Interviewer: What does the surface of ACR look like where this nanobody sits on it? The target's sequence is MRTWRDGDGTLTVDTKSEAEPGARAREVPLRIAASYRARTKGLLGRDGIEGAMMLTPCGSVHTFRMRFPIDVAYLDRKFRVLAVTTMKPGRLGLPRLRARHVVEAEAGAMERWGVRPGVRLELKAASATAP
The binder's starting sequence, numbered straight along the chain, is QVQLQESGGGLVQAGGSLRLSCTTSGLTFSIDLISWFRQAPGEEREFVGAIRWSGTPIDYADSVKGRFTISRDNAKNTFYLQMNSLKTEDTAVYYCAAVIGFSFGRHNPKFYWGQGTQVTVSS

This is the structural model for those sequences.
Amino acid sequence: MRTWRDGDGTLTVDTKSEAEPGARAREVPLRIAASYRARTKGLLGRDGIEGAMMLTPCGSVHTFRMRFPIDVAYLDRKFRVLAVTTMKPGRLGLPRLRARHVVEAEAGAMERWGVRPGVRLELKAASATAP
Amino acid sequence: QVQLQESGGGLVQAGGSLRLSCTTSGLTFSIDLISWFRQAPGEEREFVGAIRWSGTPIDYADSVKGRFTISRDNAKNTFYLQMNSLKTEDTAVYYCAAVIGFSFGRHNPKFYWGQGTQVTVSS
């Protein structure tokens, strides 16, 4: 069973339903918030984000004290997207019982990346550098 | 064991007012927030507003700011949603929820839901 740790990684969007022939899978820089402290902090104190942040384990979020709107993708344990919502600051999100992970990004980013219900995401943690 | 019971829903003409009630019982643990959500046909439930258990409102959805107010009855375990200047788009089932494990962090809070009360706004 995989155990996630705080750190960096890559989010790859499964684009098998892309309209353009020959389109490559999209790769997005990822931050992984797995510890209680990292999940509690999230994106607080920031004015934006480049790439994405995954909160894991996570099935519900809120945006109180955030400074900018975000897109939120709820993922099941197999990283299939259950729902995508855009949340302004100061909102309490609807909990998703099947969700095991949440991915957050700048508002509008999920649409640009093709992240929508039914899509499968690939999340890879960065490897440690060899000495 | 926490039970919530909504009441006060009904049919009202646009521009009118309604007050919904949410009575809490079975309190065996601390509740952080009481929140109101609503669900129109074919839509997911959406956030309306929240109030701390202490009686301090936190925020409201943009679509209801200035028209809706959440308050607490200090003498009873009852919370109110006062809805003024109602519009047809406010038609929905309104739910109250008790929220625990809420903090300013992003932790996964737990929700205990009432059964809902229908509000229908006619033009």

Designer: It is a mostly loop-built surface with a greasy middle and a basic rim. On the target, Phe64, Leu92, Leu94 and Pro95 offer nonpolar packing, Lys88, Arg91 and Arg96 bring positive charge, and Glu104 is a lone acid near Tyr36 and Arg39. The binder's CDR3 reaches His62, Phe64 and Glu104, while its framework residues Phe37, Arg45, Phe47 and Trp113 lean on Leu92 and Leu94. All of this is modelled: neither the structures nor the effects we discuss have been tested in an experiment. By "the parent sequence" I mean the best-ranked design so far, and only a predicted improvement replaces it.

Interviewer: Start with H107T, in CDR3. Which is predicted to bind more strongly, the variant or the parent sequence?

Designer: Neither; the two look equivalent in the predictions, so the parent sequence stays. The binder's His107 packs against the target's Tyr36, whereas Thr107 only grazes Ser60. Losing the aromatic ring seems to cost little here, perhaps because that contact contributes little.

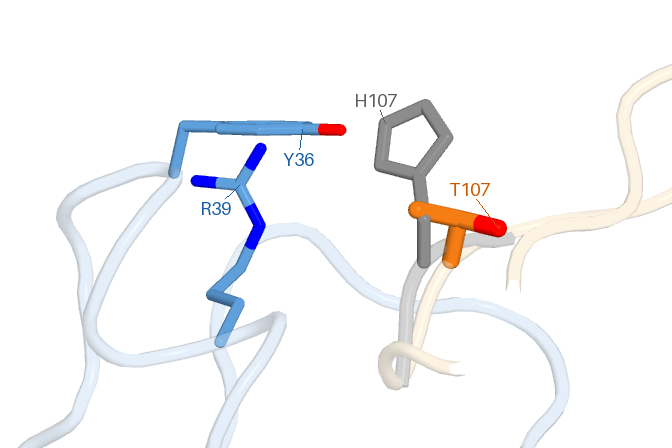
Close-up of H107T beside the target's Tyr36 and Arg39, with the old side chain in gray, the new one in orange and target residues in blue. Each close-up shows one of several predicted models, with close polar atoms joined by dashes; some don't hold up in repeat predictions, and the text doesn't count them.

Interviewer: Now F104L together with H107T, both in CDR3. How is binding expected to shift?

Designer: It is predicted to shift upward, and both swaps carry forward. Phe104 packs on the target's Arg65; Leu104 makes only slight contact with Tyr36 and Thr40, while Thr107 now packs on Cys58. Since H107T alone looks neutral, the gain seems to need F104L, though that swap isn't tried by itself. The contacts don't clearly explain the gain.

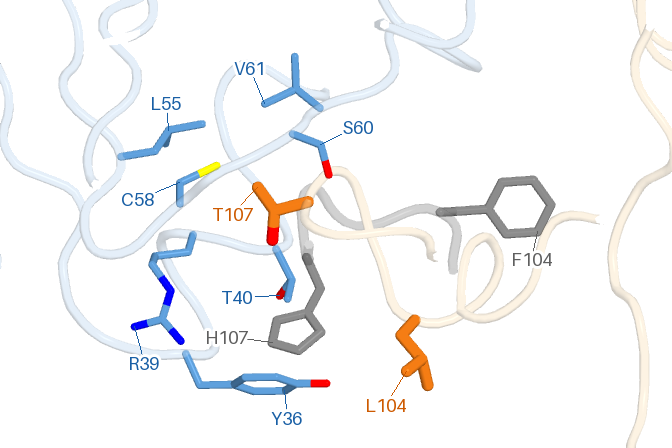
Close-up of F104L and H107T, with the target's Tyr36, Thr40, Cys58 and Ser60 among the residues drawn.

Interviewer: Next is V99R, at the start of CDR3. Would you prioritize it?

Designer: No, deprioritize it; predicted binding falls by a large margin. Val99 lightly touches the target's Leu92, and the model can't settle where Arg99 goes. A likely reason is that a long, charged side chain suits a nonpolar neighbor poorly.

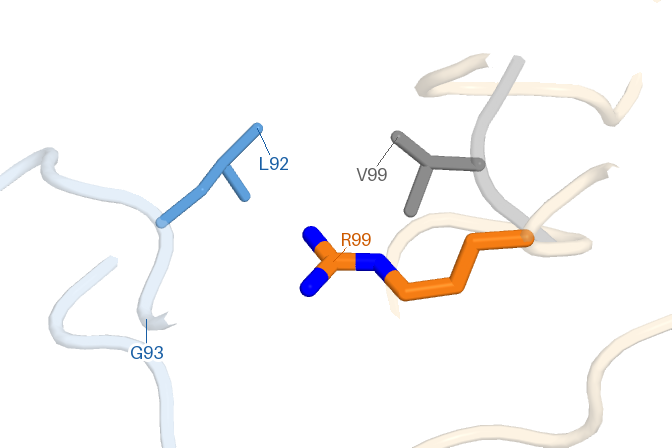
Close-up of V99R near the target's Leu92 and Gly93.

Interviewer: Take S35T in CDR1 with F102H in CDR3. Does the pair weaken or strengthen the predicted association?

Designer: It weakens it, by a large margin. In the parent sequence, Ser35 sits lightly against the target's Leu92, and Phe102 packs on His62, Phe64 and Leu92. Neither replacement is placed with confidence. Histidine is smaller and more polar than phenylalanine, which may suit that greasy contact less well, but the pair doesn't show which swap does the harm.

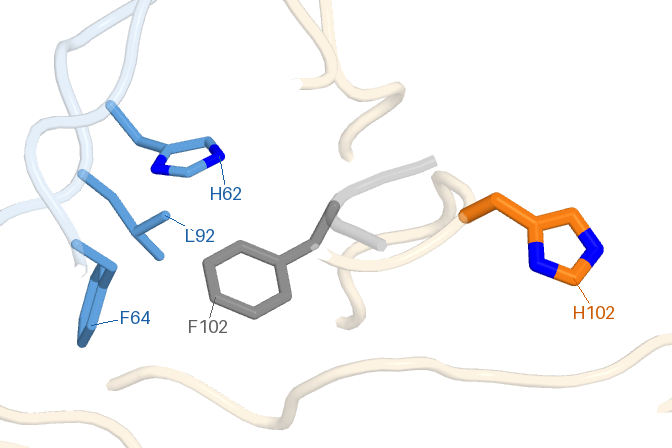
Close-up of F102H, with the variant laid onto the earlier design's pose, near the target's His62, Phe64 and Leu92.

Interviewer: R106K keeps the positive charge in CDR3. Is it a predicted upgrade?

Designer: No, it's a predicted downgrade. Arg106 is busy: its side chain forms a salt bridge with the target's Glu104 and hydrogen-bonds to the backbone of His62, it packs on Leu44, His62 and Met66, and its backbone pairs with Thr40 and His62. The position of Lys106 is uncertain. Charge alone evidently isn't enough in the model, perhaps because lysine has fewer hydrogen-bonding groups than arginine.

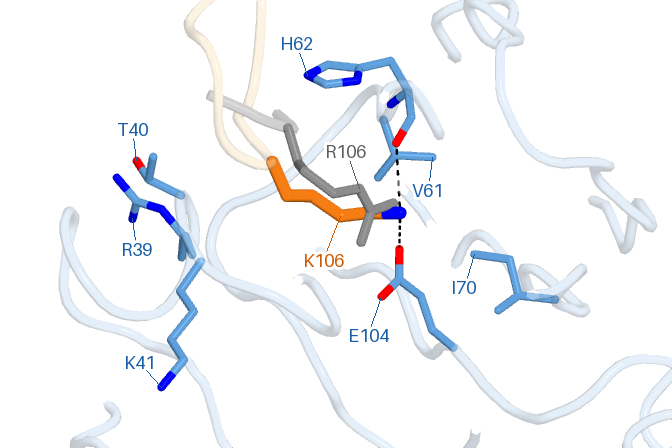
Close-up of R106K, with the target's Thr40, His62 and Glu104 among the residues drawn.

Interviewer: Then F102Q with R106P, again in CDR3. Which ranks higher, this variant or the parent sequence?

Designer: The parent sequence is predicted to bind more strongly. Gln102 finds no lasting contact, Pro106 packs on the target's Pro57, and the whole pose moves. The binder's Phe37 gains packing on Leu94 and Asp59 on Gly90, but Arg52 comes near the target's Arg65, like charge facing like. Gone are Leu33's packing on Leu92, Glu44's salt bridge with Arg96 and Gly105's backbone hydrogen bond to His62. Proline can't replace arginine's charge near Glu104, but the two swaps' shares can't be separated.

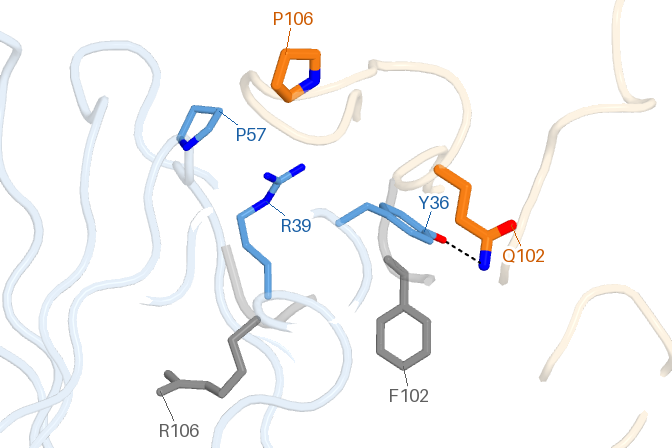
Close-up of F102Q and R106P, with the old binder laid onto the new pose, near the target's Tyr36, Arg39 and Pro57.

Interviewer: What happens to predicted binding with F102P and F111M, at either end of CDR3's contact region?

Designer: It shifts downward. Pro102 merely brushes the target's Tyr36, giving up Phe102's packing, and the binder's Leu33 loses its hold on Leu92. Met111 still packs on Leu92 and Pro95, as Phe111 does. The visible losses therefore lie away from position 111, which hints at F102P without proving it.

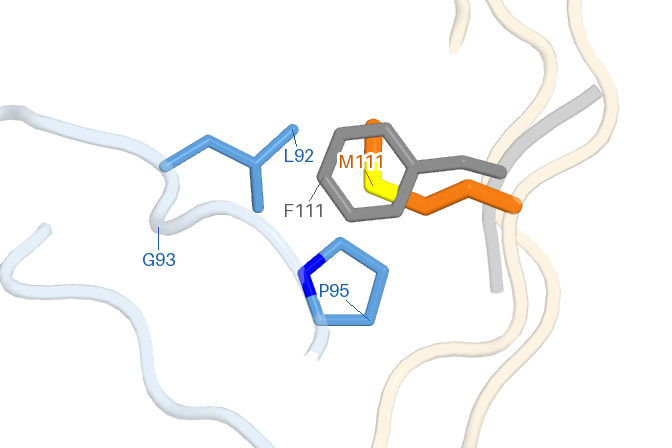
Close-up of F111M near the target's Leu92, Gly93 and Pro95.

Interviewer: G105H puts a side chain on a CDR3 glycine. Should it be prioritized?

Designer: No, deprioritize it; the predicted drop is large. Gly105 makes a backbone hydrogen bond to the target's His62, and the model has no firm position for His105. Glycine has no side chain, so a bulky ring may simply crowd this spot.

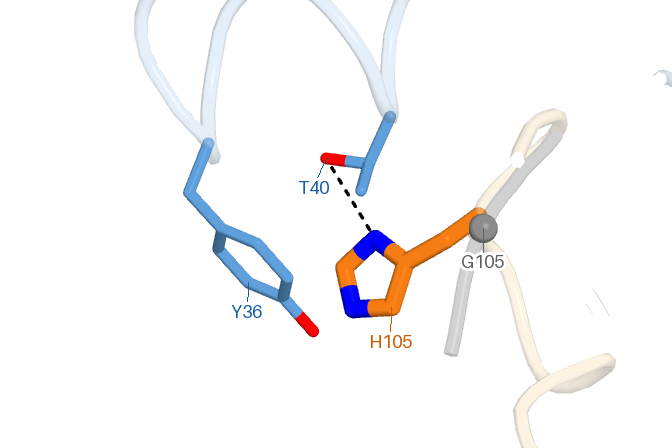
Close-up of G105H near the target's Tyr36 and Thr40.

Interviewer: Consider L33V in CDR1 with R106H in CDR3. Weaker or stronger association?

Designer: Weaker, according to the predictions. Leu33 packs on the target's Leu92, and Arg106 holds Glu104 and His62 as before; both new side chains are poorly resolved. Histidine is shorter than arginine and less reliably charged, which could weaken the link to Glu104. What L33V contributes stays unknown.

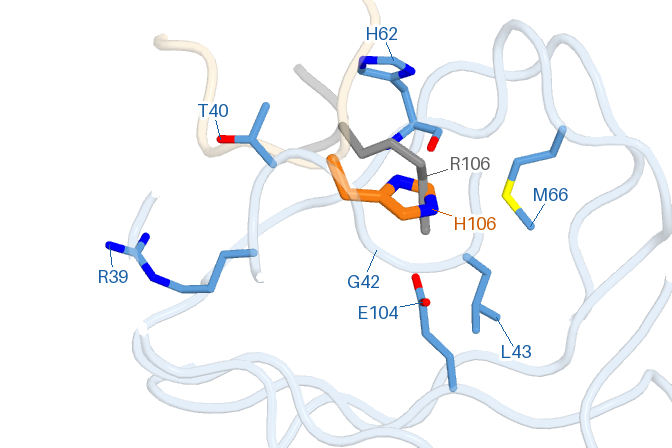
Close-up of R106H, with the target's His62, Met66 and Glu104 among the residues drawn.

Interviewer: Is R106N with N108D, two nearby CDR3 swaps, an upgrade over the parent sequence?

Designer: No, the model has it as a downgrade. Asn108 hydrogen-bonds through its side chain to the backbone of the target's Gly59, and backbone to backbone with Ser60. Neither Asn106 nor Asp108 gets a dependable placement. Asparagine is uncharged, so it can't keep the salt bridge to Glu104, but N108D may also play a part.

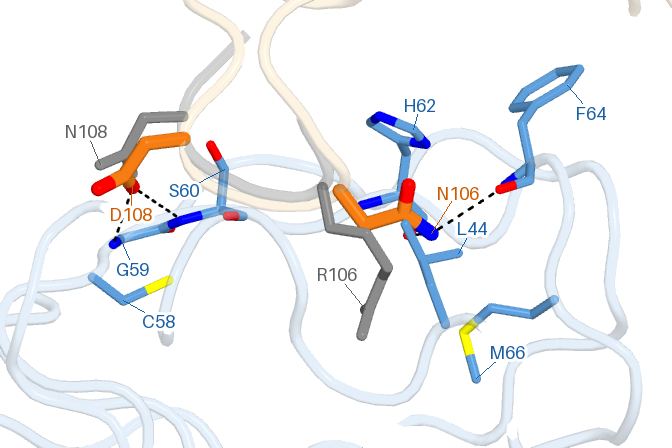
Close-up of R106N and N108D, with the target's Gly59, Ser60 and His62 among the residues drawn.

Interviewer: Rank G105L plus T107L, both in CDR3, against the parent sequence.

Designer: The parent sequence is predicted to bind more strongly. It has Gly105's backbone hydrogen bond to the target's His62 and Thr107's packing on Cys58, while the two leucines are modelled without a clear position. Added bulk at 105 is a plausible problem, as with histidine there, but the pair leaves T107L unjudged.

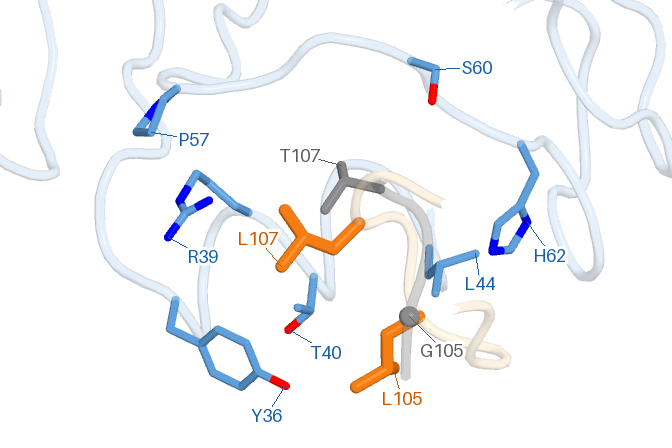
Close-up of G105L and T107L, with the target's Tyr36, Ser60 and His62 among the residues drawn.

Interviewer: How does predicted binding shift with S103N and P109I, also in CDR3?

Designer: It shifts upward, so both swaps join the parent sequence. Position 103 has no stable contact with the target before or after. Pro109 only skims Ser60 and His62; Ile109 packs on His62 and makes a backbone hydrogen bond to Ser60. Asn108 loses its hydrogen bond to Gly59's backbone. Ile109's fuller nonpolar contact may help, though S103N isn't ruled out as a contributor.

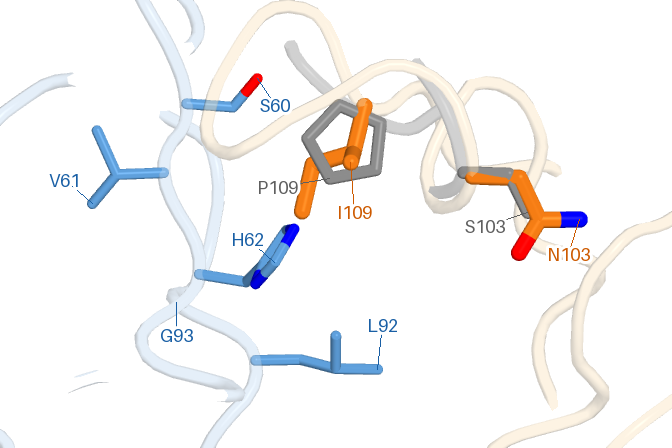
Close-up of S103N and P109I, with the target's Ser60 and His62 among the residues drawn.

Interviewer: From that new parent sequence, L104I comes with I109T. Worth prioritizing?

Designer: No, deprioritize it; binding is predicted to fall. Ile104 makes the same slight contacts with the target's Tyr36 and Thr40 as Leu104. Thr109 keeps the backbone hydrogen bond to Ser60 and gains another hydrogen bond to that residue, but gives up the packing on His62. That lost nonpolar contact may outweigh the gain, with L104I's share unresolved.

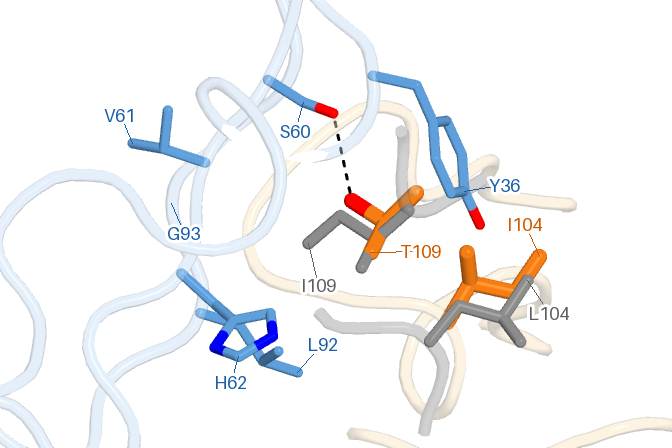
Close-up of L104I and I109T, with the target's Tyr36, Ser60 and His62 among the residues drawn.

Interviewer: S35D places an acid in CDR1. Does it weaken or strengthen the predicted association?

Designer: It weakens it, and by a lot. Asp35 actually packs more fully on the target's Leu92 than Ser35 does. More contact isn't better contact, though: a negative charge probably sits badly against a nonpolar side chain.

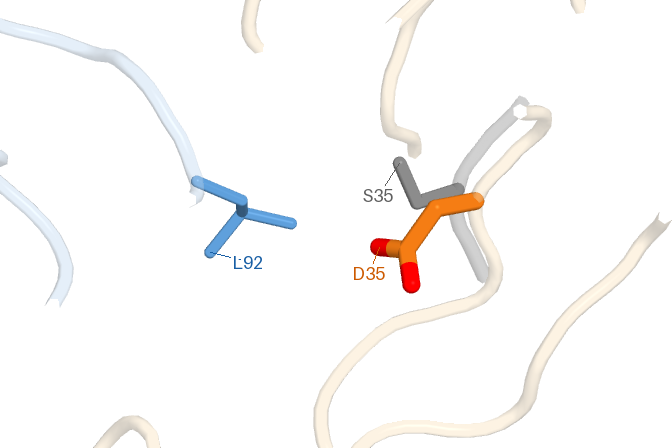
Close-up of S35D beside the target's Leu92.

Interviewer: I58L is a subtle change in CDR2. Is it an upgrade?

Designer: Yes, it's a predicted upgrade, and Leu58 enters the parent sequence. Isoleucine and leucine both pack on the target's Phe64. They are the same size and differ only in branching, and the listed contacts don't explain why leucine ranks higher.

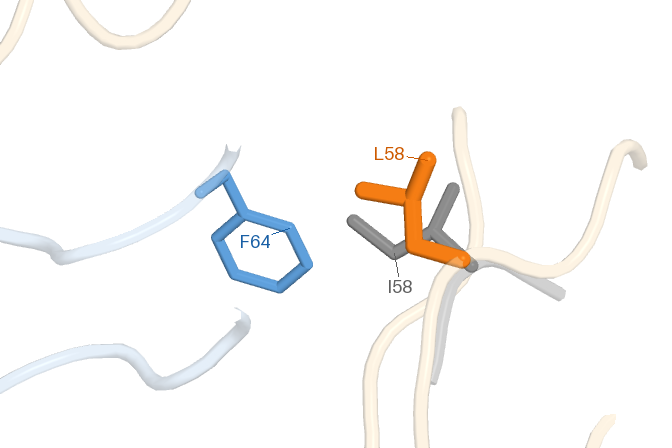
Close-up of I58L against the target's Phe64.

Interviewer: F102S changes that CDR3 phenylalanine on its own. Which is predicted to bind more strongly?

Designer: The parent sequence does. Ser102 makes a backbone hydrogen bond to the target's His62 but loses the packing on His62, Phe64 and Leu92. Nearby, Leu33 lets go of Leu92, and Asp59 trades Phe64 for Gly90. Serine is probably too small and polar to fill the aromatic ring's place.

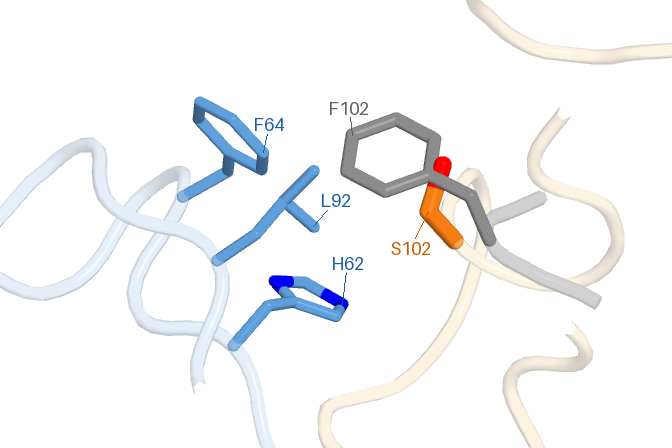
Close-up of F102S near the target's His62, Phe64 and Leu92.

Interviewer: And F102T with R106L, both in CDR3?

Designer: Predicted binding shifts sharply downward. Thr102 keeps no steady contact, and Leu106 only skirts the target's Thr40 and Ser60. Leu33's packing on Leu92 and Asp59's on Phe64 disappear too. Leucine can't form Arg106's salt bridge with Glu104, but the damage can't be divided between the swaps.

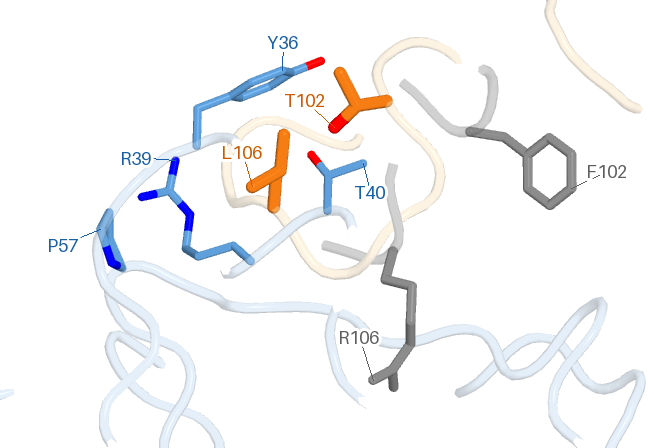
Close-up of F102T and R106L, with the old binder laid onto the new pose, near the target's Tyr36, Arg39, Thr40 and Pro57.

Interviewer: So which design leads overall?

Designer: The one carrying I58L, S103N, F104L, H107T and P109I. It is predicted to bind far better than the starting design, with moderate confidence in its modelled interface. Its sequence is QVQLQESGGGLVQAGGSLRLSCTTSGLTFSIDLISWFRQAPGEEREFVGAIRWSGTPLDYADSVKGRFTISRDNAKNTFYLQMNSLKTEDTAVYYCAAVIGFNLGRTNIKFYWGQGTQVTVSS

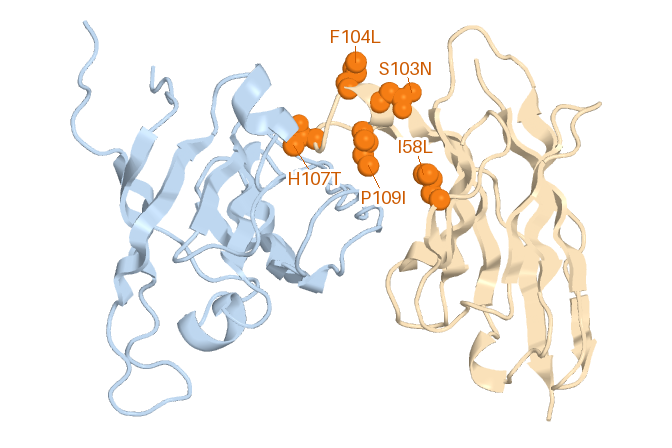
The whole final complex, with the target in pale blue, the binder in pale orange and the side chains that differ from the start as orange spheres.

Interviewer: What, then, does this target want from a binder?

Designer: The predictions favor a large aromatic at 102, over the target's His62, Phe64 and Leu92. Serine alone does worse there, and histidine, glutamine, proline and threonine all sit in losing pairs. They favor arginine at 106, facing Glu104 and His62: lysine alone falls short, and every other replacement loses, though always in company. Position 105 should stay glycine; histidine alone is costly, and leucine fails in a pair.

Near Leu92, avoid charge: arginine at 99 and aspartate at 35 both look very poor. A nonpolar side chain suits 58, with leucine ahead of isoleucine, and probably 109, where isoleucine's evidence comes only from pairs. Position 107 tolerates histidine or threonine, and leucine at 104 looks helpful alongside threonine at 107.

Around the rim, Glu44 pairs with the target's Arg96, and Asp62 with Lys88 and Arg91, so acids suit that basic edge. Phe37, Phe47, Arg45 and Trp113 cover Leu92 and Leu94. Those framework positions are never varied here, so keeping them is a sensible default, not a tested lesson.